Nanobody design against an archaeal protein adenylyltransferase

The binder covers a mostly helical surface of an archaeal protein adenylyltransferase, where hydrophobic side chains lie beside acidic ones. Every structure and binding outcome here is computed from modeled complexes, and none is measured.

Target sequence: MKTKSEVLKILETDFQFLRENFHVDKIGLFGSYARQEQSEKSDLDLLINFETTPDFIQLVELEGYLSDLLDIKVEILTSGGIKDRVRPNIMKDMEFVKVKSK

Starting nanobody: QVQLQESGGGLVQAGGSLRLSCAASGSISSIAIMGWYRQAPGKQRELVAVIHRRAERYADSVKGRFTISRDNAKNTVYLQMDSLRPEDTAVYYCNAKDTGESGNNYWGQGTQVTVSS

Structure prediction before any mutation:
């Protein structure tokens, strides 16, 4: 079971590949992993902003790729997919992946 | 060079369940995404569910009622359909996508699902 810090570091290291191949602009970690309350059965919750709005197929491709990369089932939420009433709870725990200059 | 064979369709009463199967054969090593689409009479084919590795996504109309799963040892994808409604009546098609350079889509012949009220 990976820690919050391990997840963030892996995503940071892979960020340029994600930008170039999946058009990722920004990644935030929320949910149980962000609160360090995860169990072995916990999904990894990621909020991902894209340069262009992805379709269903693009999202499932990225989820599959990230799940293998992290060895955790990944669930992606897009910014447009956040309902107003749940947004404060999601943003409260949010920790963003640091983007390195390349 | 990929063949898809669906099975499990049929007639069922509303509220009932069906399990669809799709066996893949041929040059399947580059197949990454598999899924189910459906087409009702007079309507366009619509996505129902897709699976890629451990990731799954569902159309809103079936979320919570349908479950997609994959058995890699058998190269088979399943669609468990629970709480069926007359609106689910359609021909269901298995789809496989090659994520290689070709980008090919492969389709099965379809299996009829009919939900009586």
């Amino acid at each position: 079971m990976k820690t919050k810090s391990e997840v963030l570091k892996i995503l940071e290291t892979d960020f340029q590949f994600l930008r170039e191949n999946f058009h990722v602009d920004k990644i935030g970690l929320f949910g149980s992993y962000a609160r360090q309350e995860q169990s072995e059965k916990s999904d990894l919750d990621l909020l991902i902003n894209f340069e262009t709005t992805p379709d269903f197929i693009q999202l499932v491709e990225l989820e599959g790729y990230l799940s293998d990369l992290l060895d955790i089932k990944v669930e992606i939420l897009t910014s447009g997919g956040i309902k107003d009433r749940v947004r404060p709870n999601i943003m409260k725990d949010m920790e963003f992946v640091k983007v390195k200059s390349k | 060079q990929v063949q898809l064979q669906e099975s499990g369709g049929g007639l069922v009463q509303a509220g009932g369940s069906l399990r669809l199967s799709c066996a893949a054969s041929g040059s399947i090593s580059s197949i990454a995404i598999m899924g189910w689409y459906r087409q009702a009479p007079g309507k366009q084919r619509e996505l129902v569910a897709v699976i890629h590795r451990r990731a799954e996504r569902y159309a809103d109309s079936v979320k919570g009622r349908f479950t997609i799963s994959r058995d890699n040892a058998k190269n088979t994808v399943y669609l468990q359909m629970d709480s069926l409604r007359p609106e689910d009546t359609a021909v269901y098609y298995c789809n496989a996508k090659d994520t290689g350079e070709s980008g090919n889509n492969y389709w099965g012949q379809g299996t009829q699902v009919t939900v009586s009220s």

Numbering runs sequentially along each chain, not by an antibody scheme. Each mutant is built from and compared with the template, the best design so far. Mutations are always in the binder, whose variable loops are CDR1, CDR2 and CDR3.

1. Is p.His52Phe + p.Asn104Asp predicted to damage binding? His52 in CDR2 rests against the target's Val60, Glu61 and Gly64, while Asn104 in CDR3 has no lasting contact. Result: No, predicted binding improves, and this becomes the template. Phe52 keeps the same partners and Asp104 stays free, though the binder's Lys97 loses the target's Ile57. A nonpolar ring plausibly suits the valine and glycine, but neither mutation is tested alone.

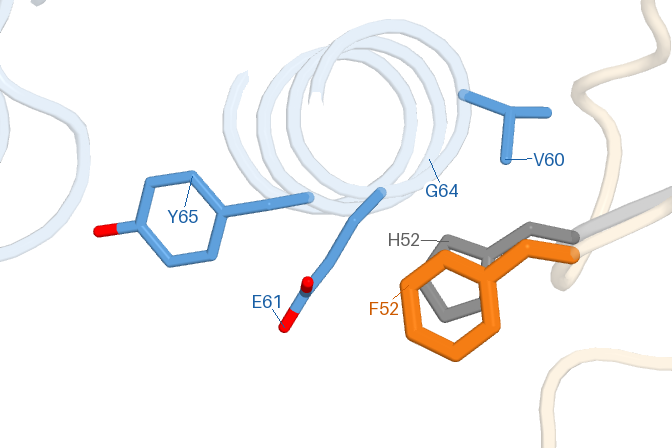
p.His52Phe beside target Val60, Glu61, Gly64 and Tyr65, with the old side chain gray, the new one orange and target residues blue. Only one of the repeated predictions is pictured each time, with dashes for its possible hydrogen bonds; the text goes by what most predictions agree on, which may be fewer bonds.

2. Claim: p.Val50Ile + p.Arg54Leu is predicted to bind better than the template. Agree or disagree? In CDR2, Val50 touches the target's Ile57 and Val60. Arg54 forms salt bridges with the target's Asp68 and Asp71 and hydrogen-bonds to its Ser67 backbone. Result: Disagree; predicted binding is far worse. No reliable pose emerges. Leucine cannot pair with aspartates, a likely cost, and isoleucine may add crowding.

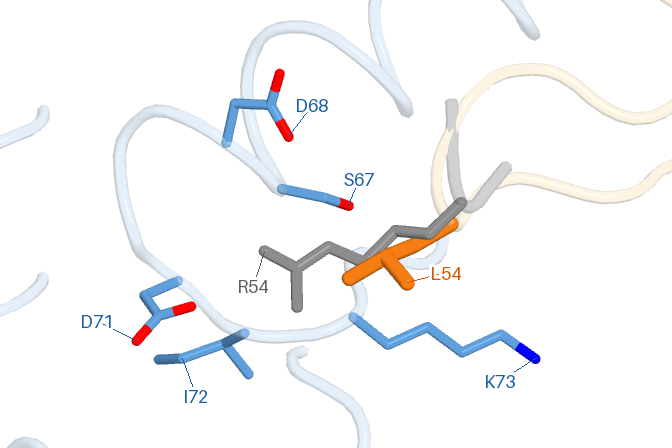
p.Arg54Leu with target Ser67, Asp68, Asp71, Ile72 and Lys73.

3. Does p.Phe52Pro + p.Lys97Arg make predicted binding tighter, looser or the same? Phe52 covers the target's Val60, Glu61 and Gly64, and Lys97 in CDR3 only grazes its Ile57. Result: Much looser, by prediction. The binder cannot be placed with confidence. Proline removes the aromatic ring and may distort CDR2, though the arginine could share the blame.

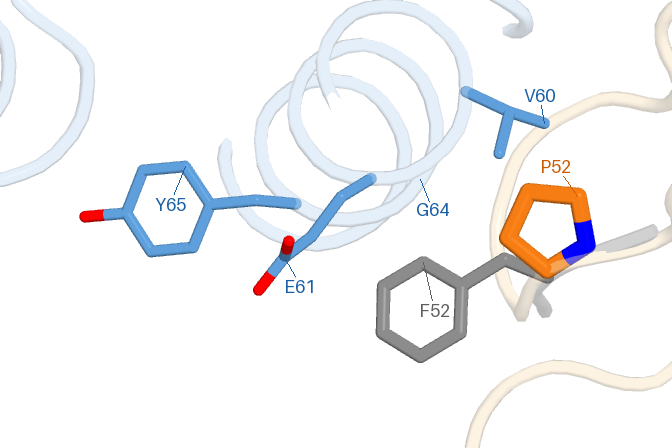
p.Phe52Pro, overlaid on the template's pose, with target Val60, Glu61, Gly64 and Tyr65.

4. What is the expected outcome of p.Ala59Pro + p.Asp98Gly? Ala59 in CDR2 brushes the target's Phe56, and Asp98 in CDR3 has no steady partner. Result: Much improved predicted binding, making this the template. Pro59 settles against Phe56. Gly98 touches nothing steadily, but the binder's Lys97 regains target Ile57 and its Gly100 backbone hydrogen-bonds to target Glu61, while its Arg57 loses target Val60. Proline may supply a snug nonpolar surface, and glycine may let CDR3 approach by adding flexibility and removing a negative charge.

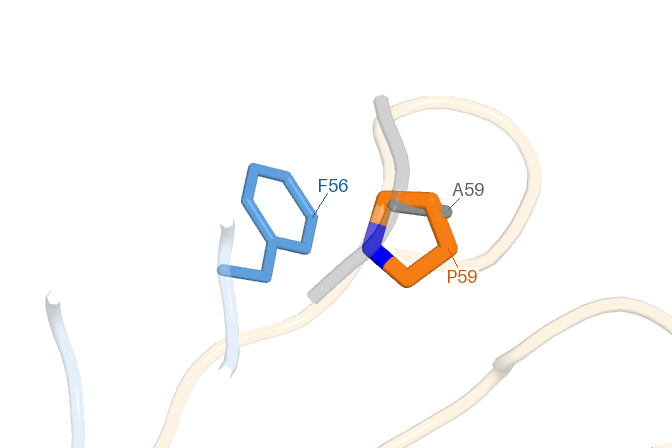
p.Ala59Pro with target Phe56.

5. What would you anticipate from p.Ala55Leu + p.Pro59Phe? In CDR2, Ala55 lies against the target's Glu63 and Pro59 against its Phe56. Result: A steep predicted decline. The model finds no dependable arrangement. Both replacements are bulkier, so one or both may overfill a close fit.

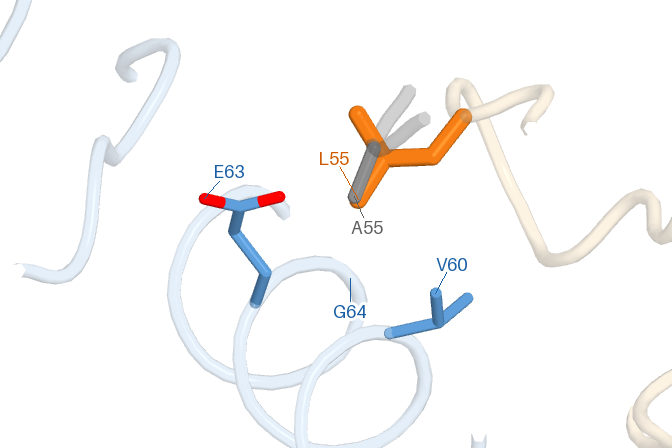
p.Ala55Leu with target Val60, Glu63 and Gly64.

6. What happens to predicted binding with p.Thr99Gly + p.Gly100Ala? Both CDR3 residues meet the target's Glu61, Thr99 by packing and Gly100 through a backbone hydrogen bond. Result: Predicted binding weakens. Gly99 has no steady contact and Ala100 only skims Glu61. The binder's Ile33 also loses target Ile57, and its Arg53 lies less closely against target Asp68. Removing the threonine side chain may loosen the loop in this setting.

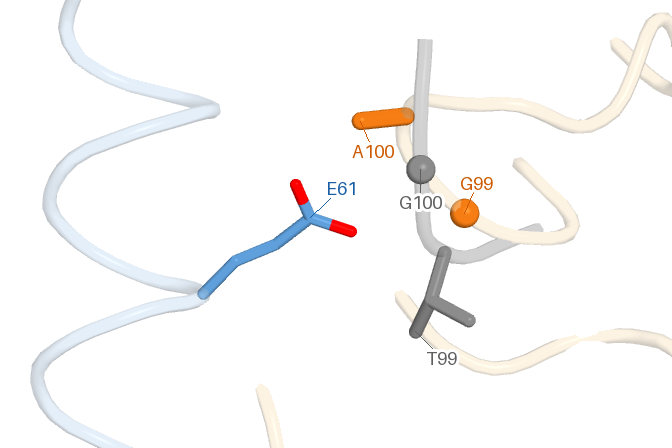
p.Thr99Gly and p.Gly100Ala with target Glu61.

7. Assess whether p.Phe52His + p.Glu56Thr damages modeled binding. Phe52 sits over the target's Val60, Glu61 and Gly64, while Glu56 in CDR2 lightly touches its Val60, Glu63 and Lys73. Result: It does; predicted binding suffers greatly. His52 keeps the same partners, and Thr56 still brushes Val60 and Glu63. However, the binder's Thr99 and Gly100 release target Glu61, and its Ile33 releases target Ile57. The smaller, more polar ring may support the neighboring loops less well.

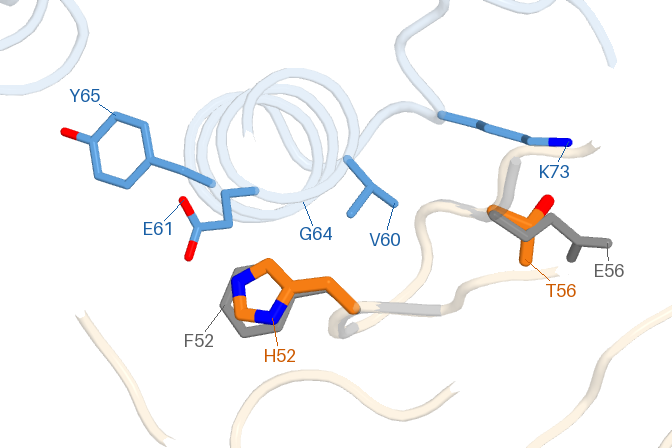
p.Phe52His and p.Glu56Thr with target Val60, Glu61, Gly64, Tyr65 and Lys73.

8. Claim: p.Phe52Tyr + p.Arg53Ile + p.Arg54Phe + p.Arg57Lys is predicted to beat the template. Agree or disagree? Phe52 covers the patch around target Val60. The CDR2 arginines form salt bridges to the target: Arg53 to Asp68, Arg54 to Asp68 and Asp71, and Arg57 to Glu63. Result: Disagree; it is predicted to bind far worse. Its placement is uncertain. Putting hydrophobic residues opposite the aspartates is a likely cause, so tyrosine and lysine cannot be judged separately.

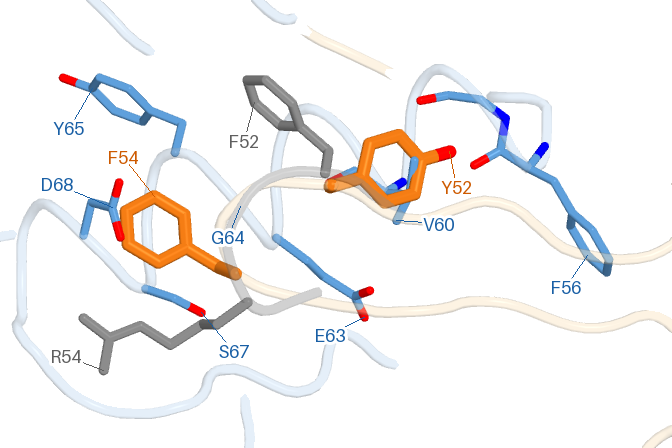
p.Arg54Phe and p.Phe52Tyr, overlaid on the template's pose, with target Phe56, Ile57, Val60, Glu63, Gly64, Tyr65, Ser67 and Asp68.

9. Give a verdict on p.Arg54Ser + p.Glu101Thr: is predicted binding tighter, looser or the same? Arg54 bridges the target's Asp68 and Asp71, and Glu101 in CDR3 hydrogen-bonds to its His23. Result: Looser in the model. Ser54 merely grazes target Ser67 and Lys73, and Thr101 has no steady partner. Both side chains seem too short to replace the lost polar links.

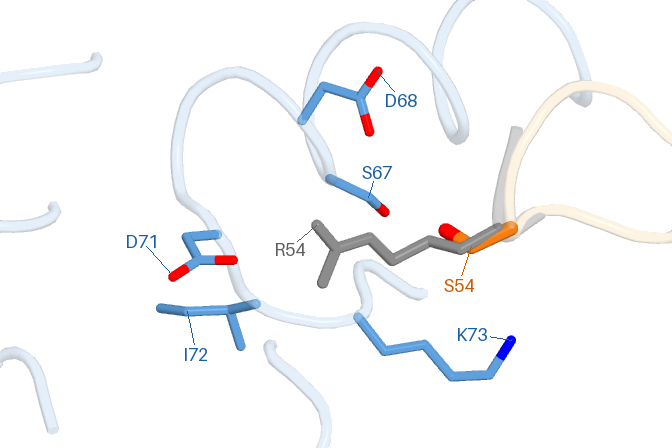
p.Arg54Ser with target Ser67, Asp68, Asp71, Ile72 and Lys73.

10. What outcome is expected of p.Phe52His + p.Gly98Asp? Phe52 contacts the target's Val60, Glu61 and Gly64, whereas Gly98 has no lasting contact. Result: Much diminished predicted binding. His52 keeps Val60 and Glu61 and hydrogen-bonds to the Glu61 backbone, but loses Gly64. Asp98 finds no partner, and the binder's Lys97, Thr99 and Gly100 lose their hold. Pro59 is still present, so it apparently cannot sustain the earlier gains when both these positions revert.

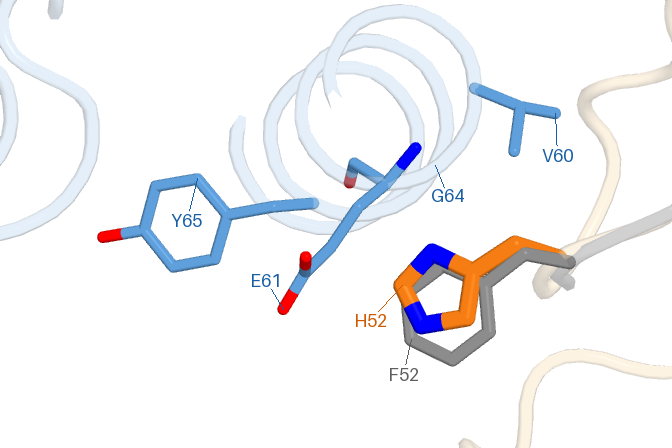
p.Phe52His with target Val60, Glu61, Gly64 and Tyr65.

11. If you tried p.Phe52Asn + p.Gly100Asn, what would you anticipate? Phe52 lies across the target's Val60, Glu61 and Gly64, and the Gly100 backbone bonds to that same Glu61. Result: A large predicted decline. No trustworthy pose is found. Asparagine offers little nonpolar surface at 52 and may fit poorly at 100.

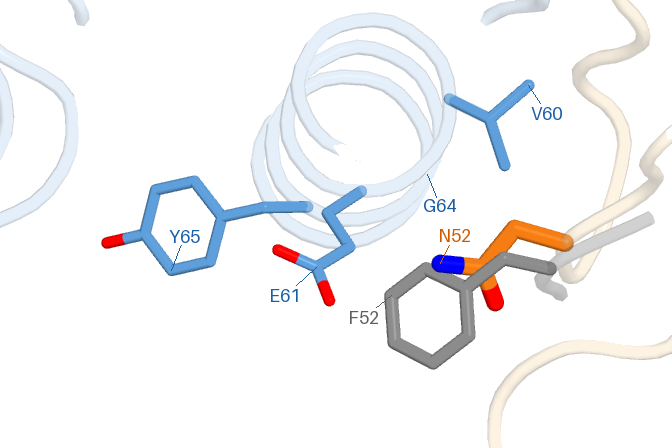
p.Phe52Asn with target Val60, Glu61, Gly64 and Tyr65.

12. What happens if we go with p.Arg53Asp + p.Arg54Asn? Arg53 touches the target's Gly64 and pairs with its Asp68, while Arg54 pairs with its Asp68 and Asp71. Result: Modeled binding gets much weaker. The binder adopts a different pose, with Asp53 hydrogen-bonded to target Ser79 and Asn54 unengaged. Replacing positive charges with a negative and a neutral residue probably drives CDR2 off the aspartates.

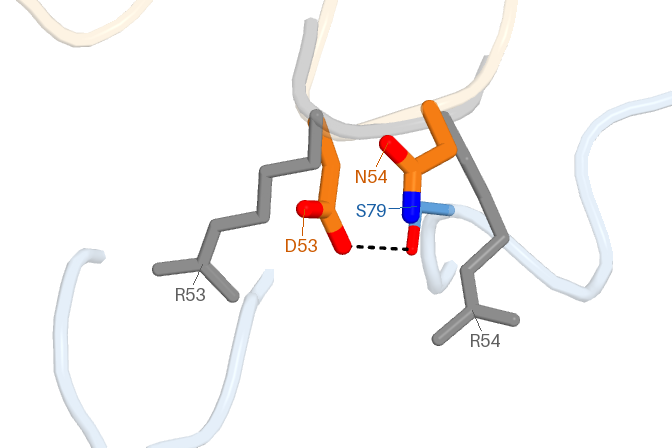
p.Arg53Asp and p.Arg54Asn with target Ser79, the old binder overlaid on the new pose.

13. Assess whether p.Ile33Val + p.Phe52Ser + p.Pro59Leu + p.Lys97Thr harms computed binding. Ile33 in CDR1 touches the target's Ile57 and Glu61. Phe52 covers target Val60, Pro59 meets target Phe56, and Lys97 meets target Ile57. Result: It does; predicted binding falls sharply. The complex has no convincing arrangement. Shortening the side chains at 33, 52 and 97 probably thins the nonpolar contact, though no single mutation can be blamed.

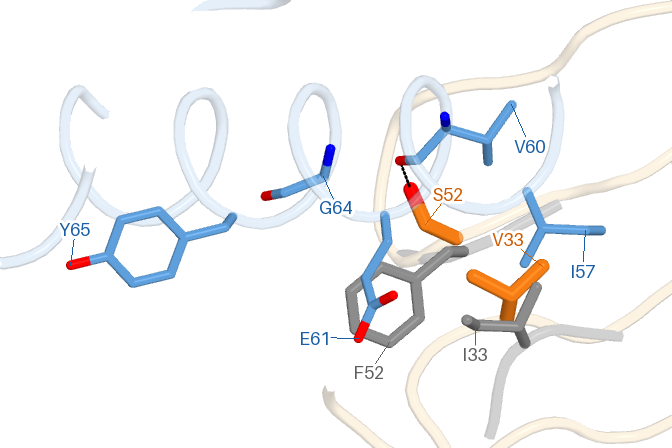
p.Phe52Ser and p.Ile33Val with target Ile57, Val60, Glu61, Gly64 and Tyr65.

14. Claim: p.Phe52His + p.Arg53Gly + p.Glu56Thr + p.Lys97Tyr is predicted to be a better binder. Agree or disagree? Phe52 and Arg53 both touch target Gly64, and Arg53 pairs with target Asp68. Glu56 skims the surface, while Lys97 rests on target Ile57. Result: Disagree; predicted binding is far poorer. The pose is unresolved. This repeats the mutations of mutant 7 and also removes a salt-bridging side chain, which may compound the harm.

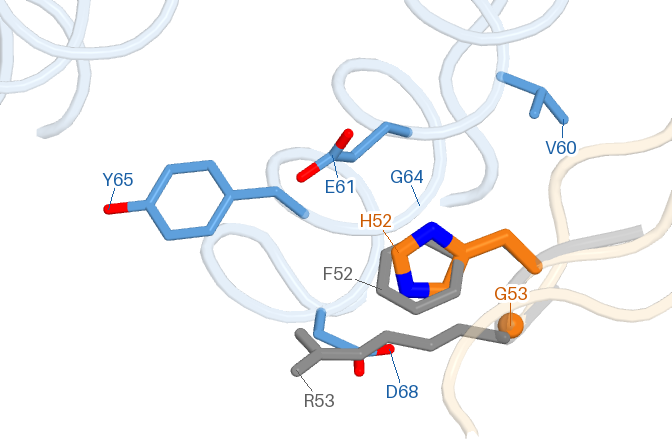
p.Phe52His and p.Arg53Gly, overlaid on the template's pose, with target Val60, Glu61, Gly64, Tyr65 and Asp68.

15. Is modeled binding tighter, looser or the same with p.Arg54Lys + p.Arg57Leu? Arg54 bridges target Asp68 and Asp71. Arg57 touches target Leu59, pairs with target Glu63 and hydrogen-bonds to the target's Ile76 backbone. Result: Predicted to be much looser. Lys54 keeps Ser67 and the Asp71 bridge but loses Asp68. Leu57 contacts target Leu59 and Val60 without any polar links, and the binder's Lys97 loses target Ile57. Arginine's broad, charged tip seems to serve several partners in a way neither substitute can.

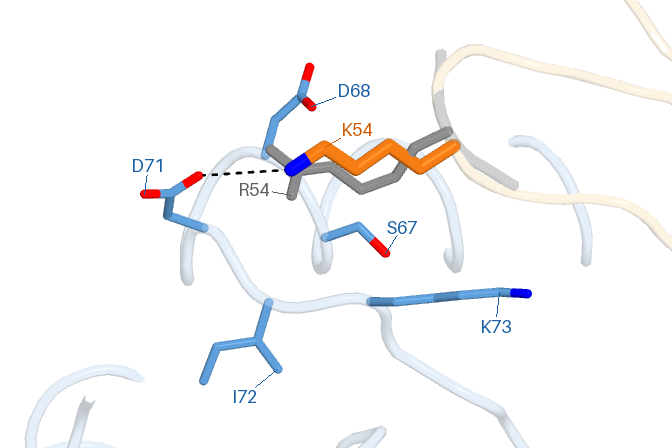
p.Arg54Lys with target Ser67, Asp68, Asp71, Ile72 and Lys73.

16. What is the expected outcome of p.Phe52Asn + p.Arg53Val + p.Glu56Tyr + p.Tyr58Ser? In CDR2, Phe52 covers target Val60 and Arg53 pairs with target Asp68. Glu56 and Tyr58 make only glancing contacts, the latter with target Phe56. Result: Far weaker predicted binding. The model cannot settle on a pose. Losing both the ring at 52 and the charge at 53 is the likeliest explanation.

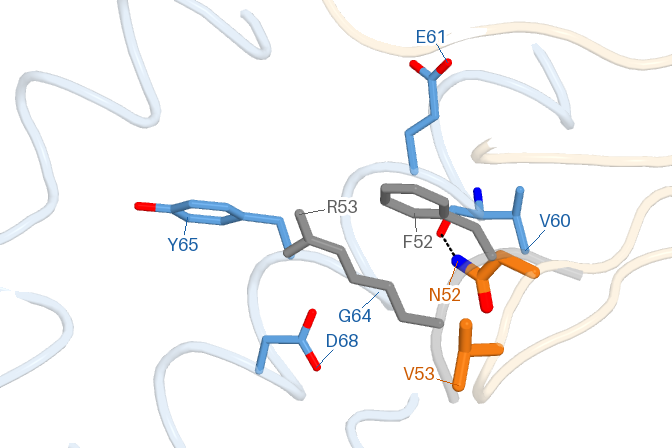
p.Phe52Asn and p.Arg53Val with target Val60, Glu61, Gly64, Tyr65 and Asp68.

17. What would you anticipate from p.Ile31Asn + p.Glu56Thr + p.Gly100Ala + p.Glu101Tyr? Ile31 in CDR1 has no steady contact, and Glu56 grazes the surface. Gly100 hydrogen-bonds to target Glu61, and Glu101 to target His23. Result: A predicted improvement, giving a new template. Asn31 stays free and Thr56 stays marginal. Ala100 keeps the backbone bond and nestles against target Ile57, Gln58 and Glu61, while Tyr101 meets target Phe22, His23 and Gln58. The binder's Leu47 gains target Ile57 and its Arg57 regains target Val60, though its Thr99 leaves target Glu61 and its Arg53 lies less closely against target Asp68. Broader CDR3 packing may explain the gain. Ala100 and Thr56 also appear in poorer mutants, so their value may depend on their neighbors.

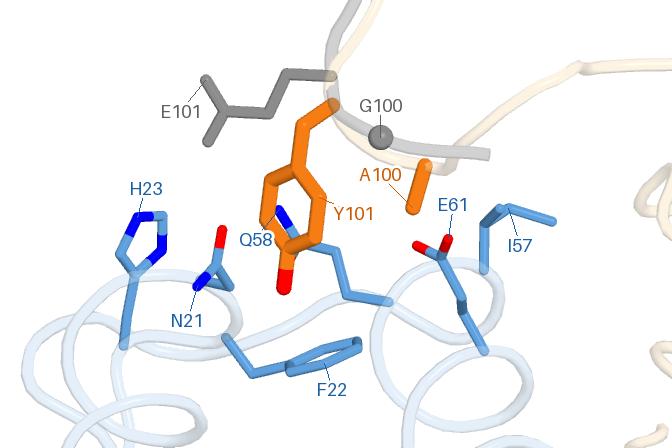
p.Glu101Tyr and p.Gly100Ala with target Asn21, Phe22, His23, Ile57, Gln58 and Glu61.

The best design overall is mutant 17, which also carries the mutations of mutants 1 and 4. It is predicted to bind far better than the starting nanobody, with a confidently modeled interface.

Final sequence: QVQLQESGGGLVQAGGSLRLSCAASGSISSNAIMGWYRQAPGKQRELVAVIFRRATRYPDSVKGRFTISRDNAKNTVYLQMDSLRPEDTAVYYCNAKGTAYSGDNYWGQGTQVTVSS

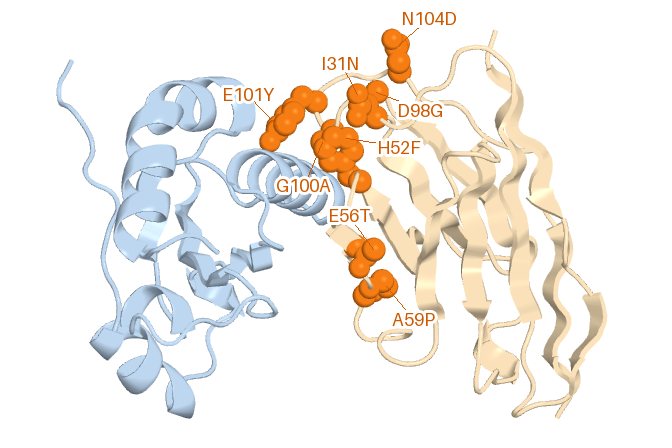
The final complex, with the target pale blue, the binder pale orange and side chains that differ from the start as orange spheres.

The predictions favor a binder that covers the target's hydrophobic Phe56, Ile57 and Val60 while pairing with its acidic Glu63, Asp68 and Asp71. In the binder, Phe52 supplies a nonpolar ring, supported by Ile33, Leu47, Val50, Pro59 and the Lys97 side chain, while Arg53, Arg54 and Arg57 supply the salt bridges. In CDR3, the favored combination is glycine at 98, a small residue at 100 whose backbone reaches target Glu61, and tyrosine at 101 against target Phe22 and His23. Because mutations come in groups, each preference is an inference. The predictions argue against replacing Phe52 with smaller or polar residues, adding bulk at 55 and 59 together, and giving up the CDR2 arginines.